Engineer: The site on this DUF4279 domain-containing protein from a Planctomycetota bacterium mixes greasy side chains, charged residues and strand backbones that need hydrogen-bond partners. How does a 77-residue minibinder cover such a surface without leaving polar groups stranded?

The target sequence is MNPKAQITVSLCIAAPNSVDLATISLITGVEPTRIWRQSNAKIAATHPNLDYQEWTLEIERHPAADFDVAIMAILDLVWGSSDKLLRFCRSSNAVVSIHLSPHAGPDVIVFAIDDPITIKRLAFLESKLHFHLDRM

The starting binder is MKFLIPLPNGKAIEIYFPEGVEVAPFYDVTEKGNPSYIIYISRDPELLKEPAKIEEERFKKLSPELQKKVEELKKLQ

In silico complex, binder last:
Amino acid sequence: MNPKAQITVSLCIAAPNSVDLATISLITGVEPTRIWRQSNAKIAATHPNLDYQEWTLEIERHPAADFDVAIMAILDLVWGSSDKLLRFCRSSNAVVSIHLSPHAGPDVIVFAIDDPITIKRLAFLESKLHFHLDRM
Amino acid sequence: MKFLIPLPNGKAIEIYFPEGVEVAPFYDVTEKGNPSYIIYISRDPELLKEPAKIEEERFKKLSPELQKKVEELKKLQ
Repeated sequence: MNPKAQITVSLCIAAPNSVDLATISLITGVEPTRIWRQSNAKIAATHPNLDYQEWTLEIERHPAADFDVAIMAILDLVWGSSDKLLRFCRSSNAVVSIHLSPHAGPDVIVFAIDDPITIKRLAFLESKLHFHLDRM
Repeated sequence: MKFLIPLPNGKAIEIYFPEGVEVAPFYDVTEKGNPSYIIYISRDPELLKEPAKIEEERFKKLSPELQKKVEELKKLQ
């Protein structure tokens, strides 16, 4: 990994529109970077997979050399409340995902997961991982 | 495309990659048997040939016991 490489990492919680997303902020003590909700009732009625809302916390251009570091950086922001967060997500049918957007680097990106703590924390939150490639 | 990191309880961490990329996952184990994953990602599949060659050579240098564990991990996909 290039020492100057940067990774934008976000923690996203997608939940049914009946859920009060402010509860996530109360549990974690963290204000989200953004909230998104499908506002078109016609789309929500005909495309159930788009009928949701999303609480997103983001670290833009984290100076991480490795993806493990970026993942742990975003997890650290909410980890003190991880048990309450998991219980909330399970009871609310909300799904946790972490999104990784590496910025301009080599034509081959190397993703390695060597730290068992990273795996354990992702597993605990039942989190998914999503890669997004940087675009110019 | 989806890649699975298997967990001891039969569940998995799902990793999703966007369209238009090629993904070359490689599996390893530590001396203590912990799984290790390295994934090469590129928009150009030709660029993944050298990493695959490097990882094949690493695999050949593993003990027969470790080679067996790596093969078992690959089957969990």

Analyst: It pairs one strand with target Leu129 and Phe131, and another with target Ile109, Phe111 and Ile113. All the structures and binding outcomes here are computed, not measured. Residues I number above 100 are the target's, and the rest are the binder's.

Engineer: Do Phe3Tyr, Ile15Val, Ile39Phe and Ser42Ala reduce the binder's affinity?

Analyst: No, they raise predicted affinity, making this candidate the current lead. Phe39 keeps isoleucine's backbone hydrogen bond and packing with target Phe111, and may suit that aromatic neighbor better. Val15 retains Leu129 but loses Phe131, Ala42 gives up a hydrogen bond to Asp107, and position 3 stays off the interface. No single replacement can take the credit.

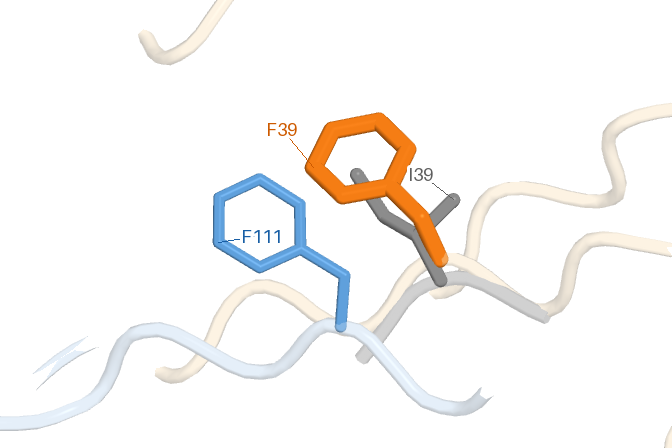
Ile39Phe is shown beside target Phe111, with the old side chain gray, the new one orange and the target blue. Throughout, dashed lines are the polar contacts of just the one model drawn; the discussion ignores those that don't recur across predictions.

Engineer: Do Ala12Ser, Glu31Pro and Tyr37Leu impair binding?

Analyst: No, they improve modelled binding, and all are carried forward. Leu37 loses tyrosine's backbone bond to target Ile113, and Ser12 has no lasting contact. Pro31 only grazes target Asp114, but its neighbors Thr30 and Lys32 gain hydrogen bonds to it, so proline may be shaping that loop favorably.

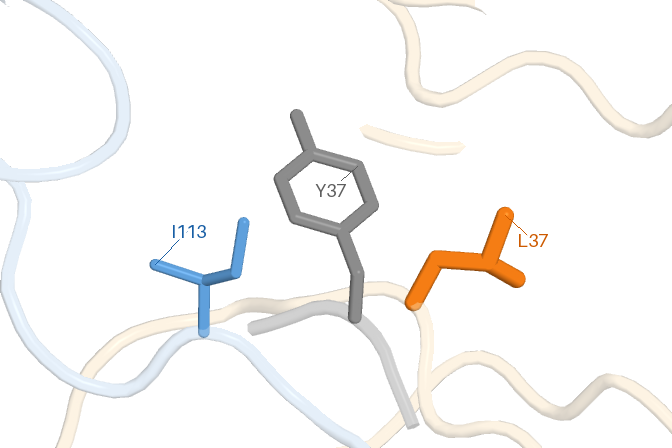
Tyr37Leu is shown with target Ile113.

Engineer: Is binding impaired by Glu14Leu, Pro18His and Arg43Lys?

Analyst: Yes, severely, in the prediction. Uncharged Leu14 cannot keep the salt bridge to target Lys128, and Lys43 trades arginine's hydrogen bond and packing with Leu133 for contact with Met136. His18 adds hydrogen bonds to His130 and Phe131, but the binder shifts on the target, and those gains apparently fail to compensate.

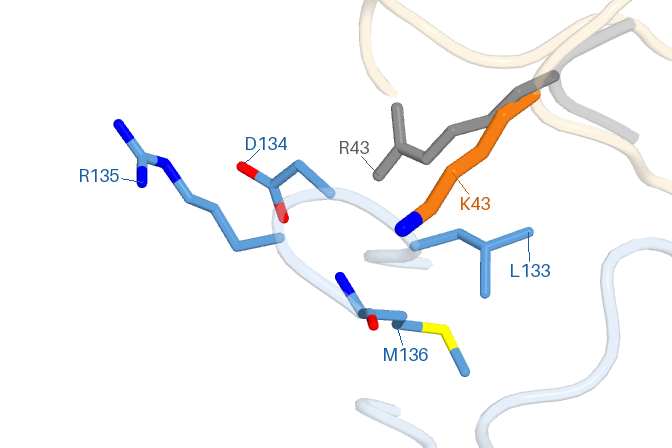
Arg43Lys is shown with target Leu133, Asp134, Arg135 and Met136.

Engineer: What happens if we go with Phe39Tyr, Ile41Leu and Arg43Asp?

Analyst: Predicted binding gets weaker. Tyr39 keeps its contacts with target Phe111, and Leu41 adds Phe131 to Ile109. The shorter Asp43 leaves Leu133 for Met136, while the binder loop loses hydrogen bonds to Asp114. Those losses may outweigh the extra packing.

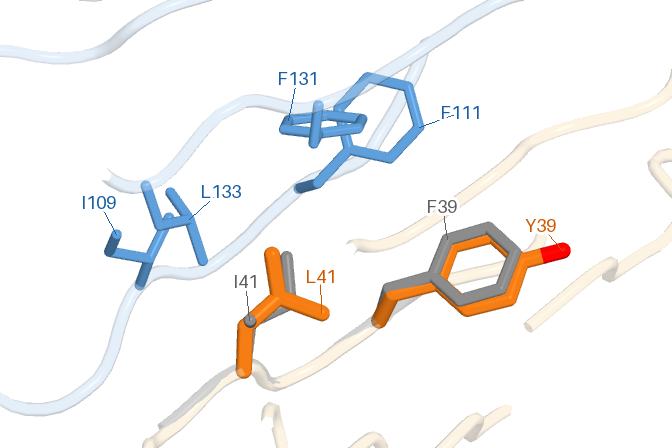
Ile41Leu and Phe39Tyr appear with target Ile109, Phe111, Phe131 and Leu133.

Engineer: Should I prioritize Ile13Leu, Glu14Trp and Tyr40Met?

Analyst: No, deprioritize them; computed binding falls. Ile13 reaches target Ile119, Leu122 and Leu129, whereas leucine reaches only Leu129, suggesting that shape matters as well as greasiness. Trp14 forfeits the Lys128 salt bridge. Met40 covers Val108 and Val110 as tyrosine does.

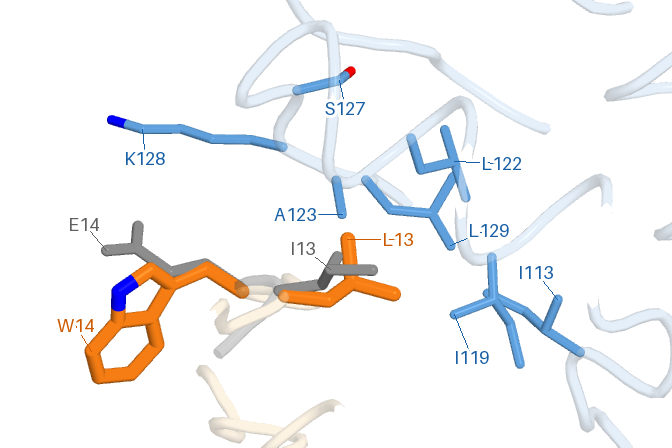
Ile13Leu and Glu14Trp appear with target residues including Ile119, Leu122, Lys128 and Leu129.

Engineer: Do Leu7Thr, Glu14Trp, Leu37Tyr and Arg43Asp reduce affinity?

Analyst: Yes, they reduce predicted affinity. Thr7 and Tyr37 both meet target Ile119, Tyr37 recovers the backbone bond to Ile113, and Asp43 exchanges Leu133 for a salt bridge with Arg135. Against that, the Lys128 salt bridge and loop hydrogen bonds to Asp114 disappear, which plausibly costs more.

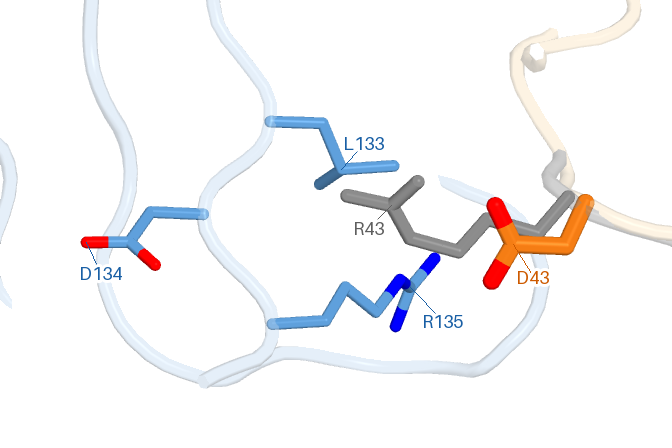
Arg43Asp is shown with target Leu133, Asp134 and Arg135.

Engineer: Do Ile5Glu, Ala42His and Leu48Val impair binding?

Analyst: Yes, modelled binding is badly impaired. Glu5 loses isoleucine's light touch on target Ile113 and Ile119, a greasy patch likely to disfavor charge. The bulkier His42 only skims Val108, where alanine nestles, and Val48 loses leucine's faint contact there. Binder Ile13 also slips off Ile119.

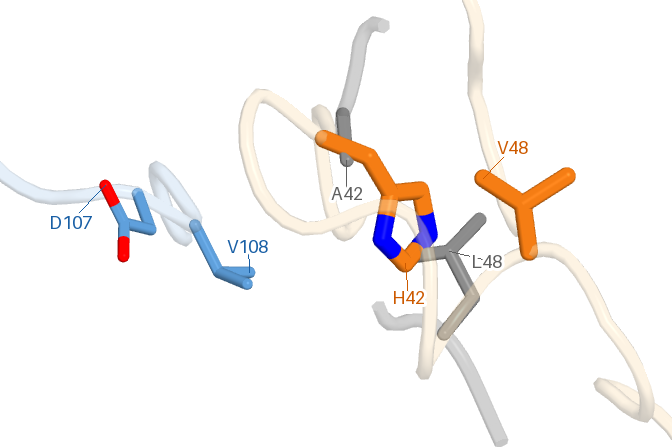
Ala42His and Leu48Val appear with target Asp107 and Val108.

Engineer: Is binding impaired by Tyr16Phe, Lys32Ile, Asn34Tyr and Ala42Met?

Analyst: Yes, the predicted loss is large. Phe16 and Met42 preserve their positions' contacts. Ile32 and Tyr34, however, surrender hydrogen bonds to target Asp114 and lysine's salt bridge to Asp115. Ile32 instead rests on Pro116, and Tyr34 on Ile119 and Lys120, seemingly a poor exchange beside an acidic loop.

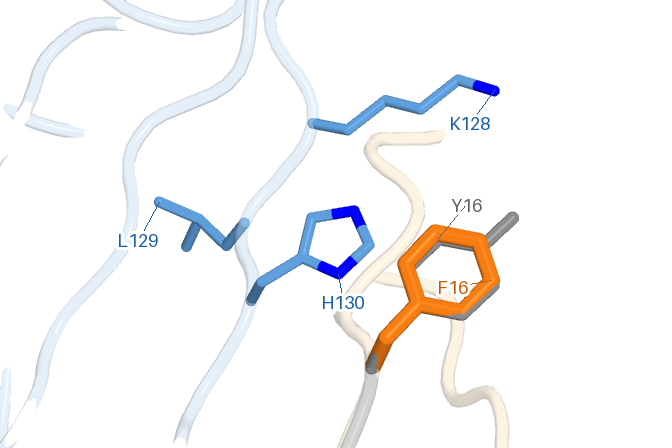
Tyr16Phe is shown with target Lys128, Leu129 and His130.

Engineer: What happens with Glu14Gln, Val15Ala, Lys32Glu and Arg43Lys?

Analyst: Binding is expected to weaken. Gln14 still lies against target Lys128 but cannot pair charges with it. Ala15 loses most of valine's packing with Leu129 and Phe131, and Lys43 moves from Leu133 to Met136. Glu32 abandons Asp114 and Asp115, perhaps through charge repulsion.

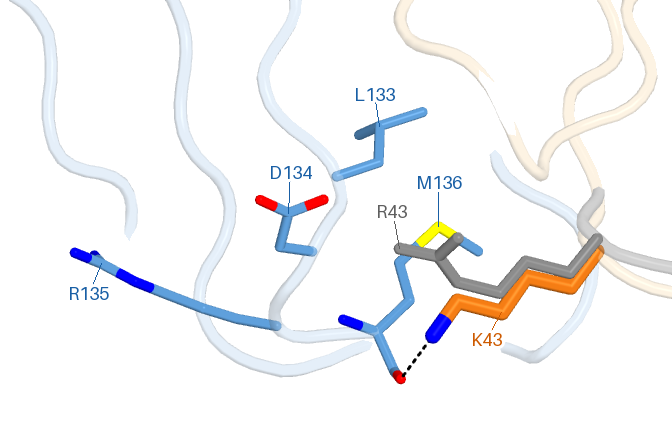
Arg43Lys appears beside target Leu133 through Met136.

Engineer: Should I prioritize Tyr16Arg, Ile38Met and Phe39Leu?

Analyst: No, predicted binding falls. Arg16 keeps the backbone pairing but loses contact with target Lys128, and Glu14's salt bridge goes too. A positive charge beside that lysine may be unwelcome. Met38 adds Val110 to Ala112, and Leu39 still meets Phe111.

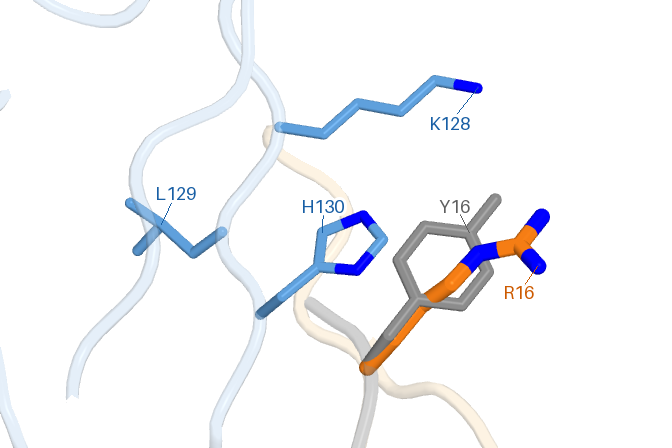
Tyr16Arg is shown with target Lys128, Leu129 and His130.

Engineer: Do Ile13Leu, Phe17Ile, Arg43Gln and Leu47Ile reduce affinity?

Analyst: Yes, computed affinity drops sharply. Leu13 retains only target Leu122, Ile17 merely brushes the Phe131 that phenylalanine rests against, and Ile47 loses Val108. Gln43 leaves Leu133 for Met136. Even swaps among hydrophobic residues can thin the packing, which probably contributes here.

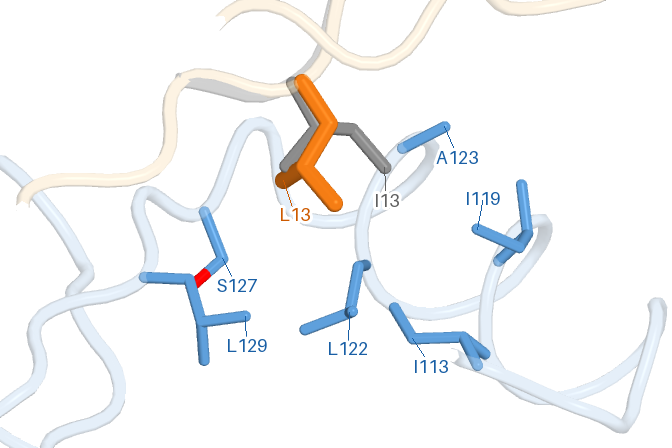
Ile13Leu appears with target residues including Ile119, Leu122 and Leu129.

Engineer: Do Asp28Thr, Ser36Ala and Leu37Tyr impair binding?

Analyst: No, they improve predicted binding, and this candidate becomes the current lead. Tyr37 restores the backbone bond to target Ile113 and reaches Ile119. Ala36 exchanges a hydrogen bond to Ile113 for packing against Asp114, while position 28 stays out of contact.

Binder Ile5, Leu7 and Phe17 gain Ile119, Ala123 and Phe111 respectively, possibly offsetting lost loop hydrogen bonds to Asp114. Since an earlier improvement removes Tyr37 and a weaker candidate restores it, its value may depend on the accompanying replacements.

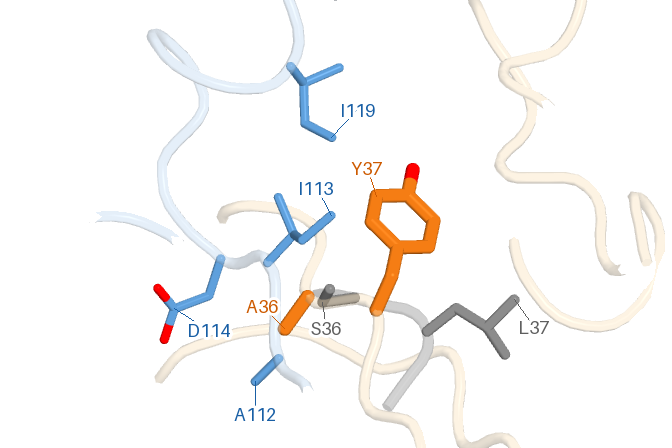
Leu37Tyr and Ser36Ala appear with target Ala112, Ile113, Asp114 and Ile119.

Engineer: Is binding impaired by Asn34Leu, Pro35Arg and Leu47Glu?

Analyst: Yes, heavily, in the model. Glu47 keeps leucine's contacts but sets a negative charge near target Asp107, a likely penalty. Leu34 still meets Pro116, and position 35 remains marginal. Removing proline might also loosen the strand, since Tyr37 and Ile38 lose their packing with Ile119 and Ala112.

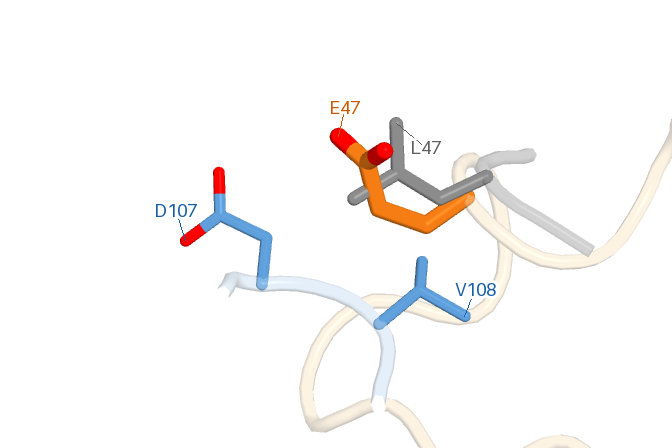
Leu47Glu is shown with target Asp107 and Val108.

Engineer: What happens if we choose Pro18Glu, Ala42Val and Arg43Lys?

Analyst: Nothing really; predicted binding is roughly unchanged, so the current lead stays. Glu18 trades packing against target Phe131 for a hydrogen bond and packing with His132. Val42 keeps Val108, and Lys43 settles against Leu133, which arginine only grazes in this lead. These positions seem to allow some latitude.

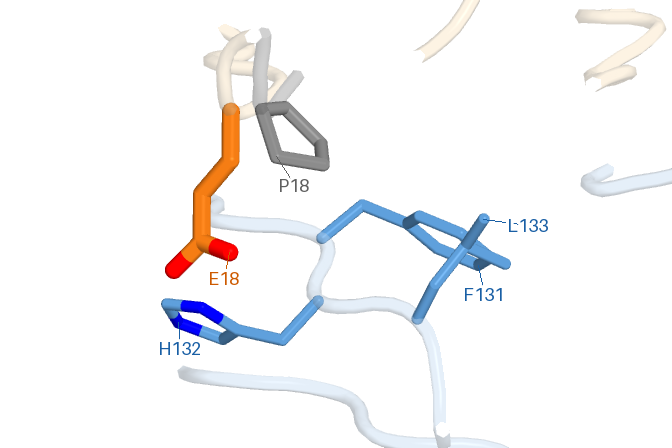
Pro18Glu is shown with target Phe131, His132 and Leu133.

Engineer: Should I prioritize Phe17Asp, Phe39His and Leu47Ala?

Analyst: No, expected binding falls steeply. Asp17 loses the contacts with target Phe111 and Phe131, and putting a charge in place of a ring there is probably costly. His39 preserves its Phe111 contacts but is more polar. Little Ala47 loses Asp107 and scarcely reaches Val108.

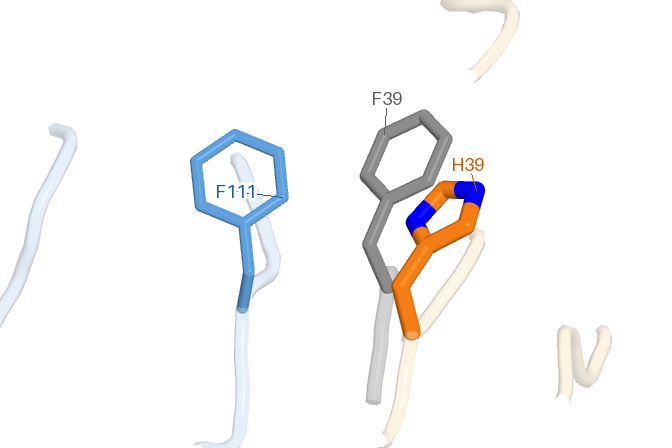
Phe39His is shown with target Phe111.

Engineer: Do Val15Ala, Phe39Tyr and Leu47Phe reduce affinity?

Analyst: Yes, modelled affinity declines. Ala15 has only a slight hold on target Leu129, and Phe47 keeps Asp107 but loses Val108. Tyr39 retains its contacts. Binder Ile5, Leu7 and Ile13 also lose packing against the target helix, so poorer hydrophobic coverage is a plausible cause.

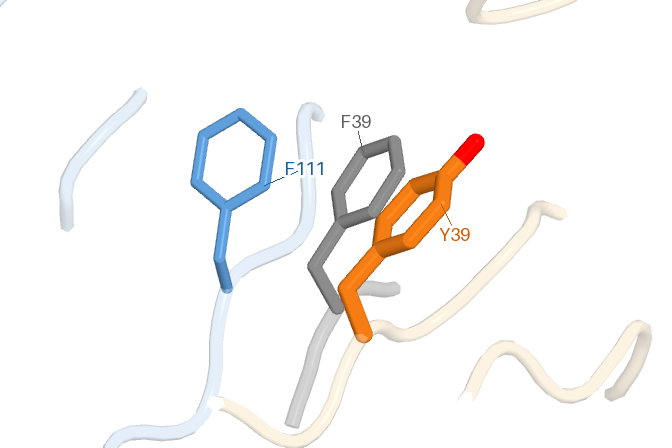
Phe39Tyr is shown with target Phe111.

Engineer: Do Ile5Thr, Tyr16Glu and Leu48Ile impair binding?

Analyst: Yes, predicted binding suffers greatly. Thr5 loses target Ile119, and Ile48 loses a faint contact with Val108. Glu16 keeps the backbone pairing and adds a hydrogen bond to His130, but no longer covers Lys128. The new polar contact seems not to repay the lost packing.

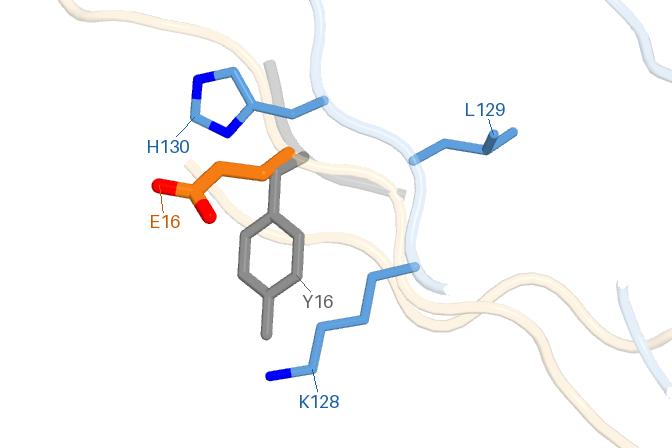
Tyr16Glu is shown with target Lys128, Leu129 and His130.

Engineer: Is binding impaired by Glu14Asp, Tyr16Ile, Phe17Tyr and Leu47Arg?

Analyst: Yes, computed binding is much weaker. Asp14 keeps the charge but loses the salt bridge to target Lys128, presumably for lack of reach. Tyr17 holds Phe131 but loses Phe111, while Ile16 keeps tyrosine's partners. Arg47 gains a salt bridge to Asp107 without rescuing the candidate.

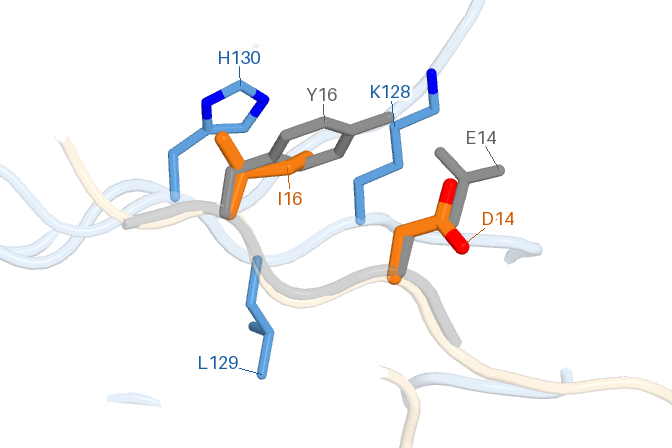
Tyr16Ile and Glu14Asp appear with target Lys128, Leu129 and His130.

Engineer: Which design comes out best overall?

Analyst: The current lead, whose interface is confidently modelled and whose predicted binding far exceeds the start's. It carries Phe3Tyr, Ala12Ser, Ile15Val, Asp28Thr, Glu31Pro, Ser36Ala, Ile39Phe and Ser42Ala, with Tyr37 restored.

Its sequence is MKYLIPLPNGKSIEVYFPEGVEVAPFYTVTPKGNPAYIFYIARDPELLKEPAKIEEERFKKLSPELQKKVEELKKLQ

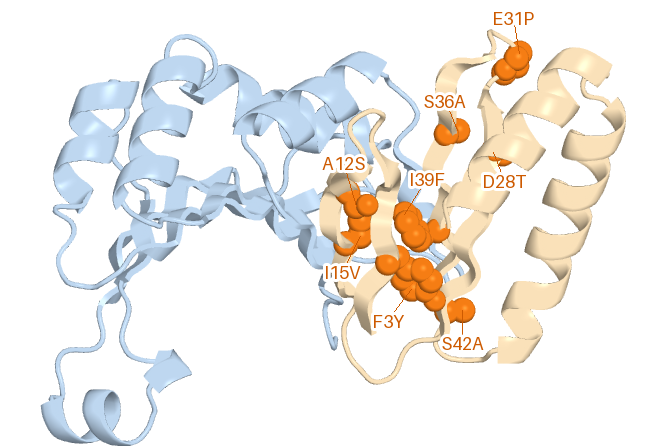
The final complex shows the target in pale blue and the binder in pale orange, with side chains that differ from the start as orange spheres.

Engineer: So what does this target want from a binder?

Analyst: The predictions favor backbone pairing along both target strands, supported by well-fitted hydrophobic side chains. Because the replacements come in groups, each position's preference is an inference.

On one binder strand, they favor Ile13 against target Ile119, Leu122 and Leu129, Glu14 reaching Lys128, Val15 on Leu129, Tyr16 across Lys128 and His130, and Phe17 against Phe111 and Phe131. On the other, they favor aromatic Tyr37 and Phe39 by Ile119 and Phe111, Ile41 on Ile109, and a compact residue at 42 beside Val108. Aliphatic Ile5 and Leu7 cover the target helix, and Leu47 covers Asp107 and Val108.

They disfavor polar residues at 5 and 17, shrinking 15 to alanine, shortening or neutralizing Glu14, charge at 16, and acidic residues facing target Asp107 or Asp114. A new hydrogen bond or salt bridge seldom appears to make up for packing and charge pairs lost elsewhere.